The target is Amino Group Acetyl Transferase from Chlamydiia.

Target sequence: MTTMRDPLLEIRYTVPEDAHYMRLWLNDPKILRGFPLKTEAEIRDSVNFWVSFYRCRSSLTAVYNGEVAGVATLILNPYVKVAHHSLLSIIVGEKFRNKGVGTALLNNLLHLGKTQLKLELVYLEVYEGNPAIHLYERFGFVEVGRQKTFYKDELGYLAKITMERVL

Starting minibinder: SSEPTIERVRDKSGRRALAVSFRQPSDGQEIEIKFLPSDLESLSLEDQKRRILTRLIFFKAEEEIIDKVMKLVEKREFYKQ

All structures and outcomes here are computed predictions, not measurements, and real binding may differ.

## Round 1: R55L and D67E

Binder R55 rests against target P78 and Y79, while binder D67 forms a salt bridge with the target's own R55. Binding is modelled for the R55L/D67E variant, and the result is a loss relative to the starting design, our first baseline. E67 keeps the bridge, but L55 misses Y79, and binder D39 leaves target V80. Reduced contact with that target loop may be responsible.

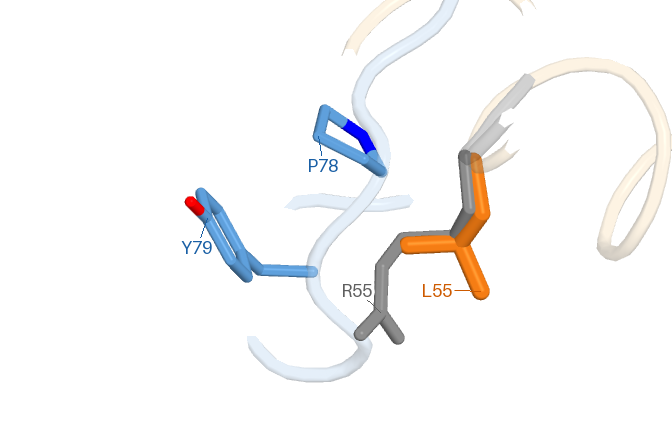
Binder R55L beside target P78 and Y79, with the old side chain gray, the new one orange and target residues blue. Each close-up shows one of several predicted models, with close polar atoms joined by dashes; the text counts only contacts that most of the models share.

## Round 2: D39A and I66S

Binder D39 touches target V80, and binder I66 lies against target R55. Were the binder to take on D39A and I66S, the predicted result would be weaker binding. A39 still meets V80 and binder R51 gains target A83, but S66 only grazes target R55, which loses its salt bridge to binder E63. Serine may be too small to support that arginine.

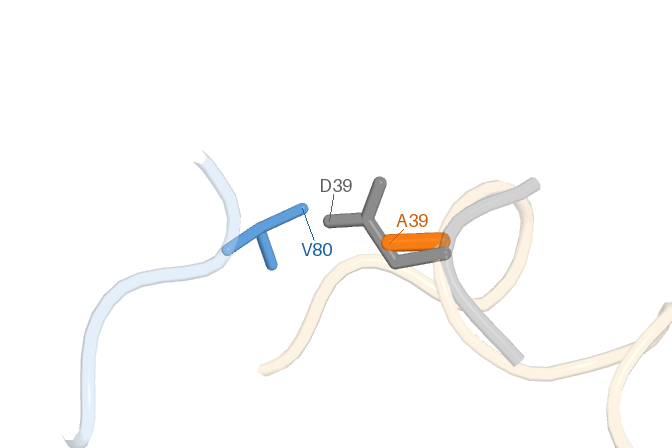
Binder D39A beside target V80.

## Round 3: D47P and E63R

Binder D47 has no lasting target contact, whereas E63 pairs with target R55. Incorporating D47P and E63R is expected to reduce affinity sharply. The binder cannot be placed reliably, so contacts offer no explanation. Proline could disturb binder helix 2, and arginine could repel target R55.

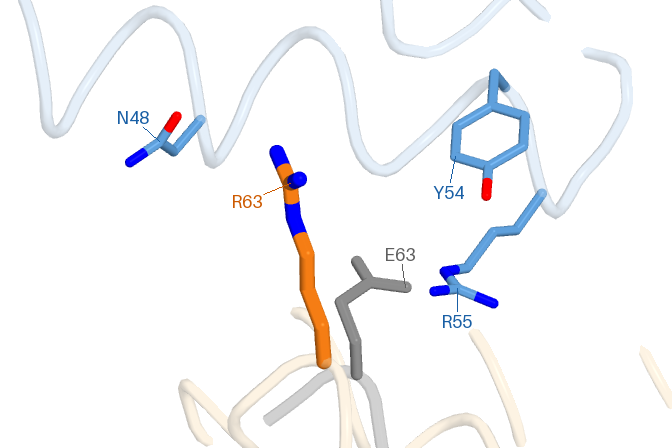
Binder E63R near target N48, Y54 and R55.

## Round 4: F58H and I66M

Binder F58 sits among target F49, F53, I75 and P78, and binder I66 meets target R55. Bottom line on F58H with I66M: improved predicted binding, making this the new baseline. H58 keeps F49 and P78 and adds a hydrogen bond to the target's L76 backbone. M66 stays against target R55, to which binder E63 gains a backbone hydrogen bond. Histidine may suit this site by combining a flat ring with a polar nitrogen, though neither substitution can be credited alone.

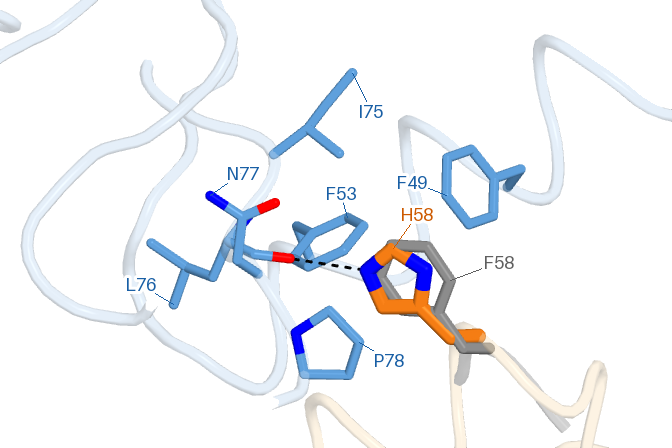
Binder F58H among target F49, F53, L76 and P78.

## Round 5: I33A and E63D

Binder I33, in strand 3, makes no consistent target contact, while E63 holds target R55 through a salt bridge and a backbone hydrogen bond. Binding is computed for the I33A/E63D variant, and the result is a gain. Both substitutions join F58H and I66M in the baseline. The shorter D63 retains only the salt bridge and A33 adds no contact, so the contacts leave this gain unexplained.

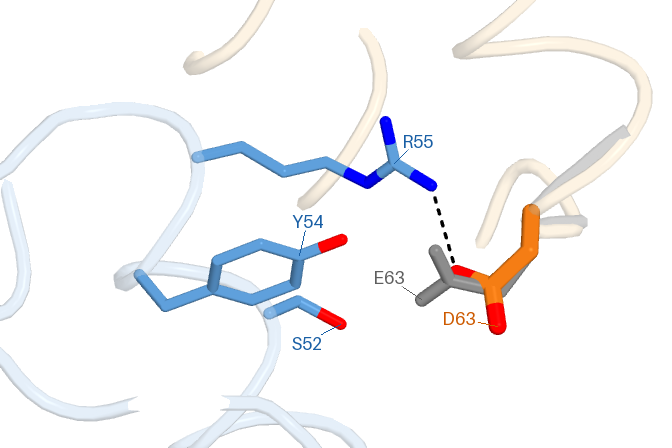
Binder E63D near target S52, Y54 and R55.

## Round 6: E30S and K80N

Neither binder E30, in strand 3, nor K80, in a loop, steadily touches the target. Were the binder to adopt E30S and K80N, predicted binding would be about the same, so the baseline stands. The new residues also stay clear of the target, which probably explains the tolerance.

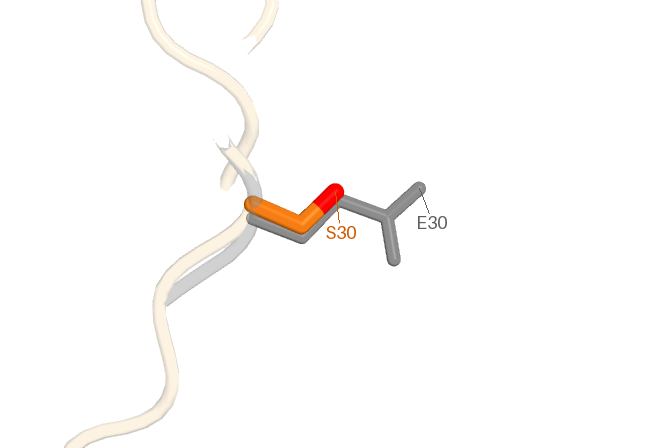
Binder E30S, with no target residue near enough to draw.

## Round 7: R55V and I57R

Binder R55 now hydrogen-bonds to the target's P78 backbone and leans on Y79, while binder I57 nestles against target F49, S52 and F53. Incorporating R55V and I57R is predicted to reduce affinity greatly. No dependable bound arrangement emerges. Valine's side chain cannot hydrogen-bond, and pushing a charge into the aromatic patch is probably costly.

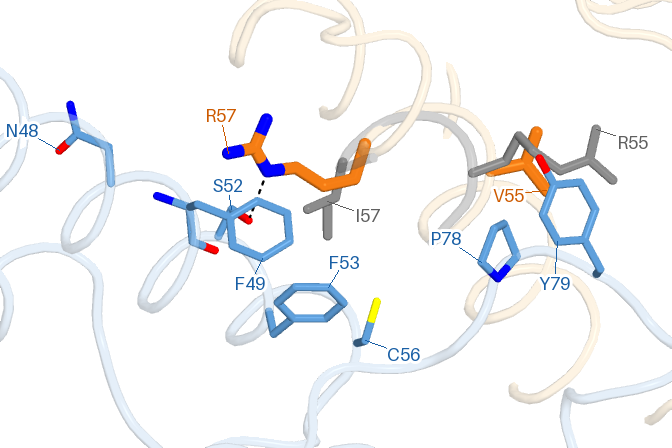
Binder I57R and R55V with target F49, F53, P78 and Y79.

## Round 8: L53M and R55K

Binder L53 touches target R55, and binder R55 engages target P78 and Y79. Bottom line on L53M with R55K: modelled binding is essentially unaffected, and the baseline stays. M53 preserves leucine's contact, but K55 only brushes P78, and binder T54 loses target N77. The binder arginine's contacts thus seem dispensable here, perhaps because lysine remains long and positive.

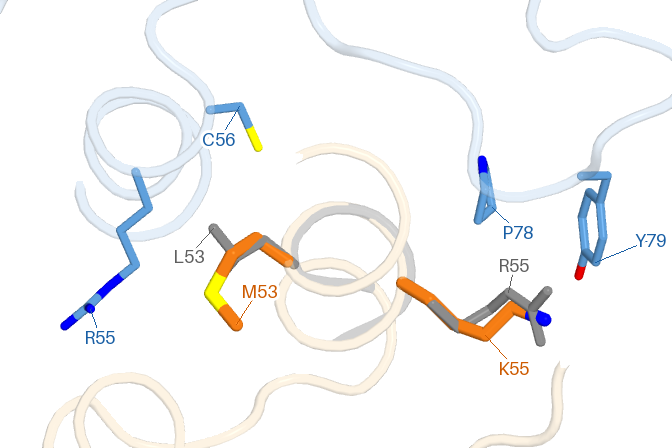
Binder L53M and R55K with target R55, C56, P78 and Y79.

## Round 9: I57P and D63P

Binder I57 covers target F49, S52 and F53, and binder D63 pairs with target R55. Modelling the I57P/D63P variant shows a large loss of binding against the baseline. P57 keeps the same neighbours, but P63 forfeits the salt bridge. Binder T54 loses target N77 and P78, although binder R55 and H58 gain some packing. Proline lacks a backbone NH, so it may also strain both helices.

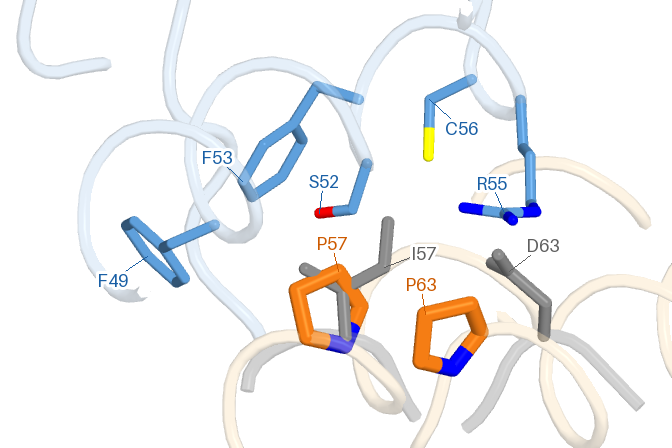
Binder I57P and D63P with target F49, S52, F53 and R55.

## Round 10: D39N and R50M

Binder D39 meets target V80. Binder R50 lies along target C56, L76 and L117, hydrogen-bonding to the C56 backbone. With D39N and R50M, the expected result would be much weaker binding. N39 scarcely reaches V80, and M50 keeps only nonpolar contact with C56. Methionine probably cannot replace arginine's reach and hydrogen-bonding tip.

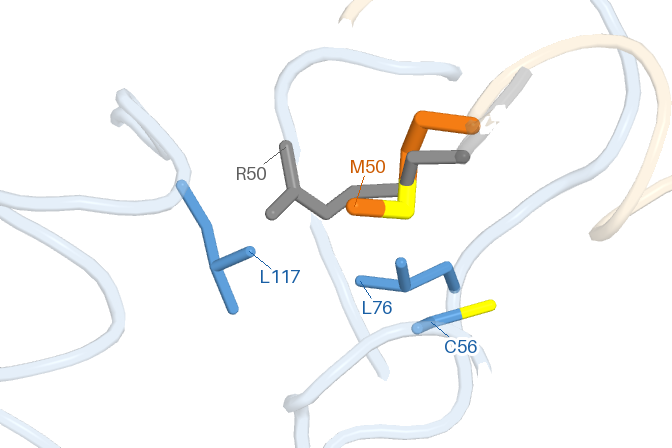
Binder R50M beside target C56, L76 and L117.

## Round 11: D39I and H58I

Binder D39 borders target V80, while binder H58 touches target F49 and P78 and bonds to the L76 backbone. Incorporating D39I and H58I cuts computed affinity steeply. I58 retains the packing without the hydrogen bond, I39 hardly meets V80, and binder R55 loses target Y79. This suggests that histidine's ring or polarity matters, though D39I may share the blame.

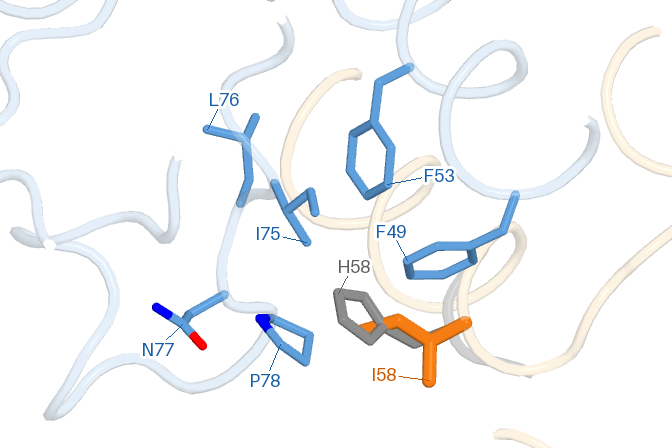
Binder H58I among target F49, F53, L76 and P78.

## Round 12: E46R and T54I

Binder E46 skims target R57, and binder T54 fits against target L76, N77 and P78. Bottom line on E46R with T54I: poorer predicted binding. R46 finds no stable partner and I54 keeps threonine's neighbours, but binder R50 loses its hydrogen bond to target C56. The bulkier isoleucine may displace R50, or target R57 may repel the new arginine.

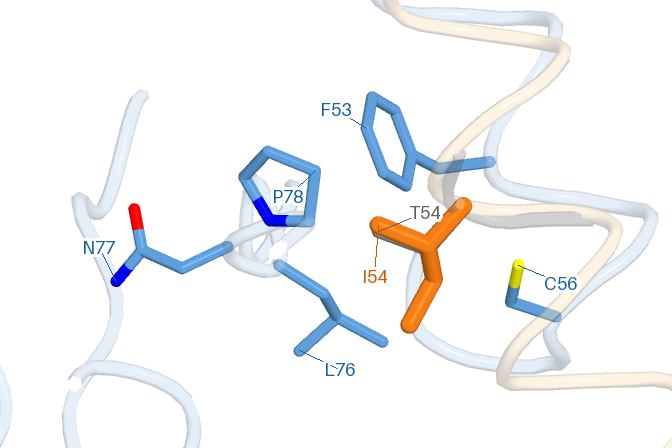
Binder T54I beside target C56, L76, N77 and P78.

## Round 13: R50E and R55H

Binder R50 and R55 bond to the target backbone at C56 and P78, respectively. Binding is modelled for the R50E/R55H variant, and the result is a heavy loss. Both hydrogen bonds vanish. E50 merely grazes target L76, although H55 sits against target P78 and Y79 and binder L53 gains target C56. As in round 10, losing the long hydrogen-bond donor at position 50 is a plausible cause.

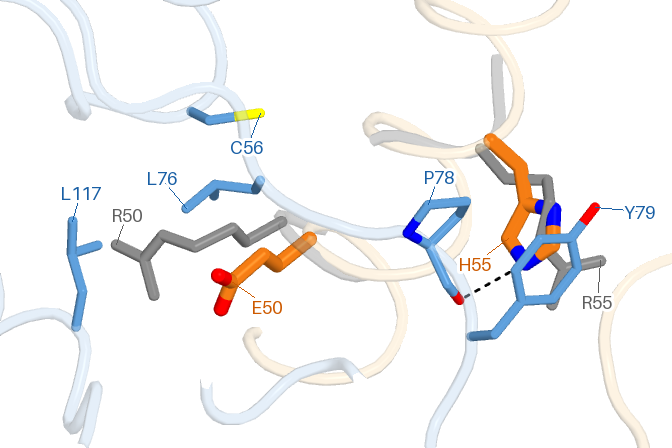
Binder R50E and R55H with target C56, L76, P78 and Y79.

## Round 14: I57W and K60M

Binder I57 occupies the patch formed by target F49, S52 and F53, and binder loop residue K60 also touches F49. Were the binder to carry I57W and K60M, predicted binding would fall drastically. Its placement becomes too uncertain to read contacts. Tryptophan, though hydrophobic, may simply be too large here.

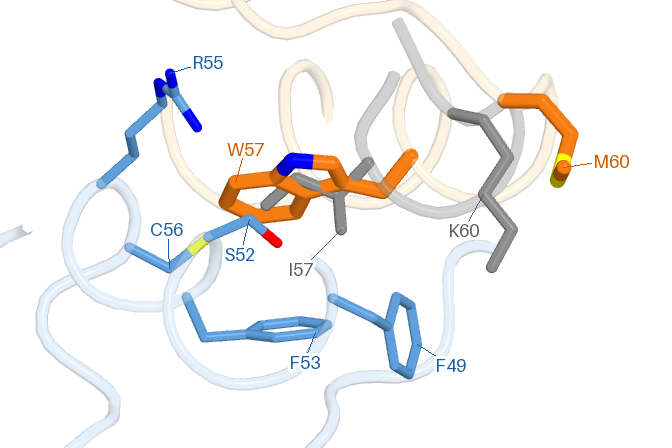
Binder I57W and K60M near target F49, S52 and F53.

## Round 15: R51M and R55L

Binder R51 lightly touches target V80, and binder R55 engages target P78 and Y79. Incorporating R51M and R55L is expected to reduce affinity. M51 makes no lasting contact, and L55 meets only P78, without a hydrogen bond. Echoing round 1, a shorter, uncharged side chain seems a poor match for this loop.

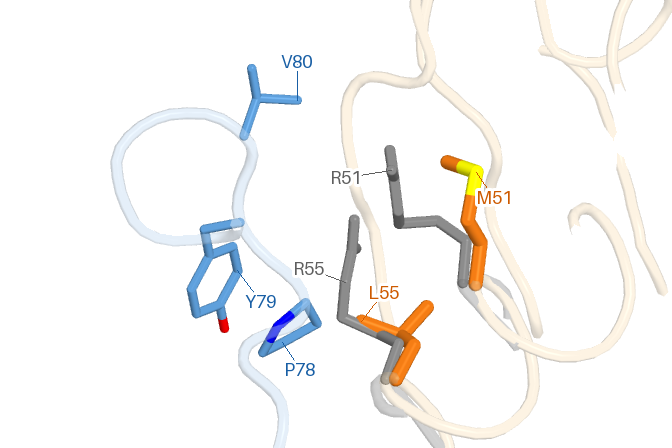
Binder R55L and R51M beside target P78, Y79 and V80.

## Round 16: R55V and M66Q

Binder R55 spans target P78 and Y79, while binder M66 rests on target R55. Bottom line on R55V with M66Q: poorer modelled binding. Q66 adds a hydrogen bond to target R55 and binder D63 adds packing there, but V55 reaches only P78, and binder T54 loses target N77. The losses along the loop may outweigh those gains. R55V also appears in round 7, whose larger drop hints at an additional cost from I57R.

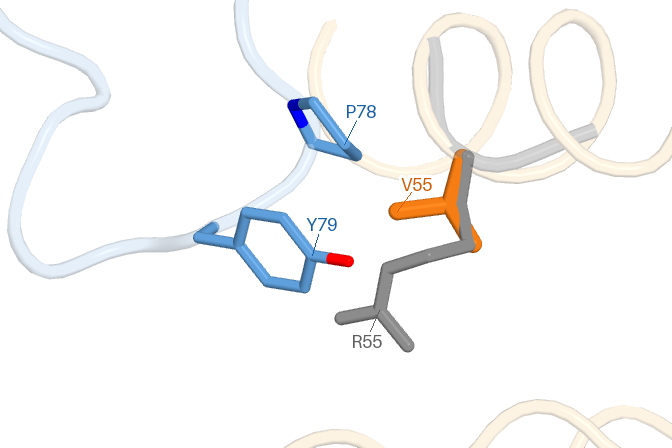
Binder R55V beside target P78 and Y79.

## What the predictions favor

The best design is the round 5 baseline, carrying I33A, F58H, E63D and I66M. It is predicted to bind far better than the start, with a confidently modelled interface.

Final sequence: SSEPTIERVRDKSGRRALAVSFRQPSDGQEIEAKFLPSDLESLSLEDQKRRILTRLIHFKAEDEIMDKVMKLVEKREFYKQ

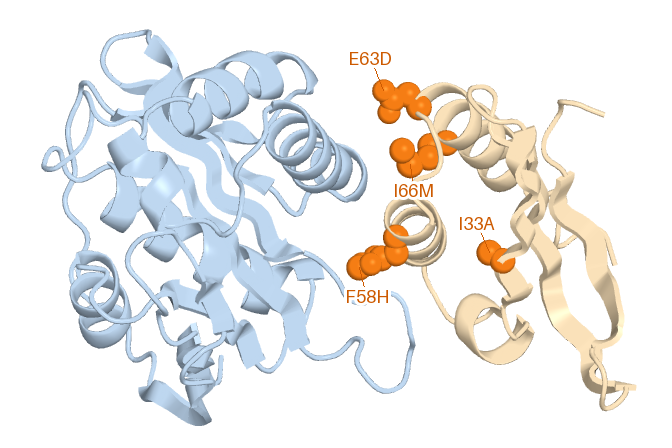
The final complex, with the target pale blue, the binder pale orange and substituted side chains as orange spheres.

Because substitutions come in pairs, preferences at single positions are inferences. Binder helix 2 carries most of the interface. The predictions favor arginine at 50 and histidine at 58, which combine packing with hydrogen bonds to the target backbone at C56 and L76. They also favor a compact threonine at 54, a medium-sized hydrophobe such as isoleucine at 57 against target F49 and F53, leucine or methionine at 53, and a long, positive side chain at 55.

On binder helix 3, acidic residues at 63 and 67 and methionine at 66 suit target R55, pairing with its charge and supporting its side chain. Binder D39 and K60 add contacts with target V80 and F49, respectively.

The predictions disfavor prolines in these helices, charge or great bulk at 57, short aliphatic residues at 55, loss of the negative charge at 63, and giving up the hydrogen bonds made by R50 and H58.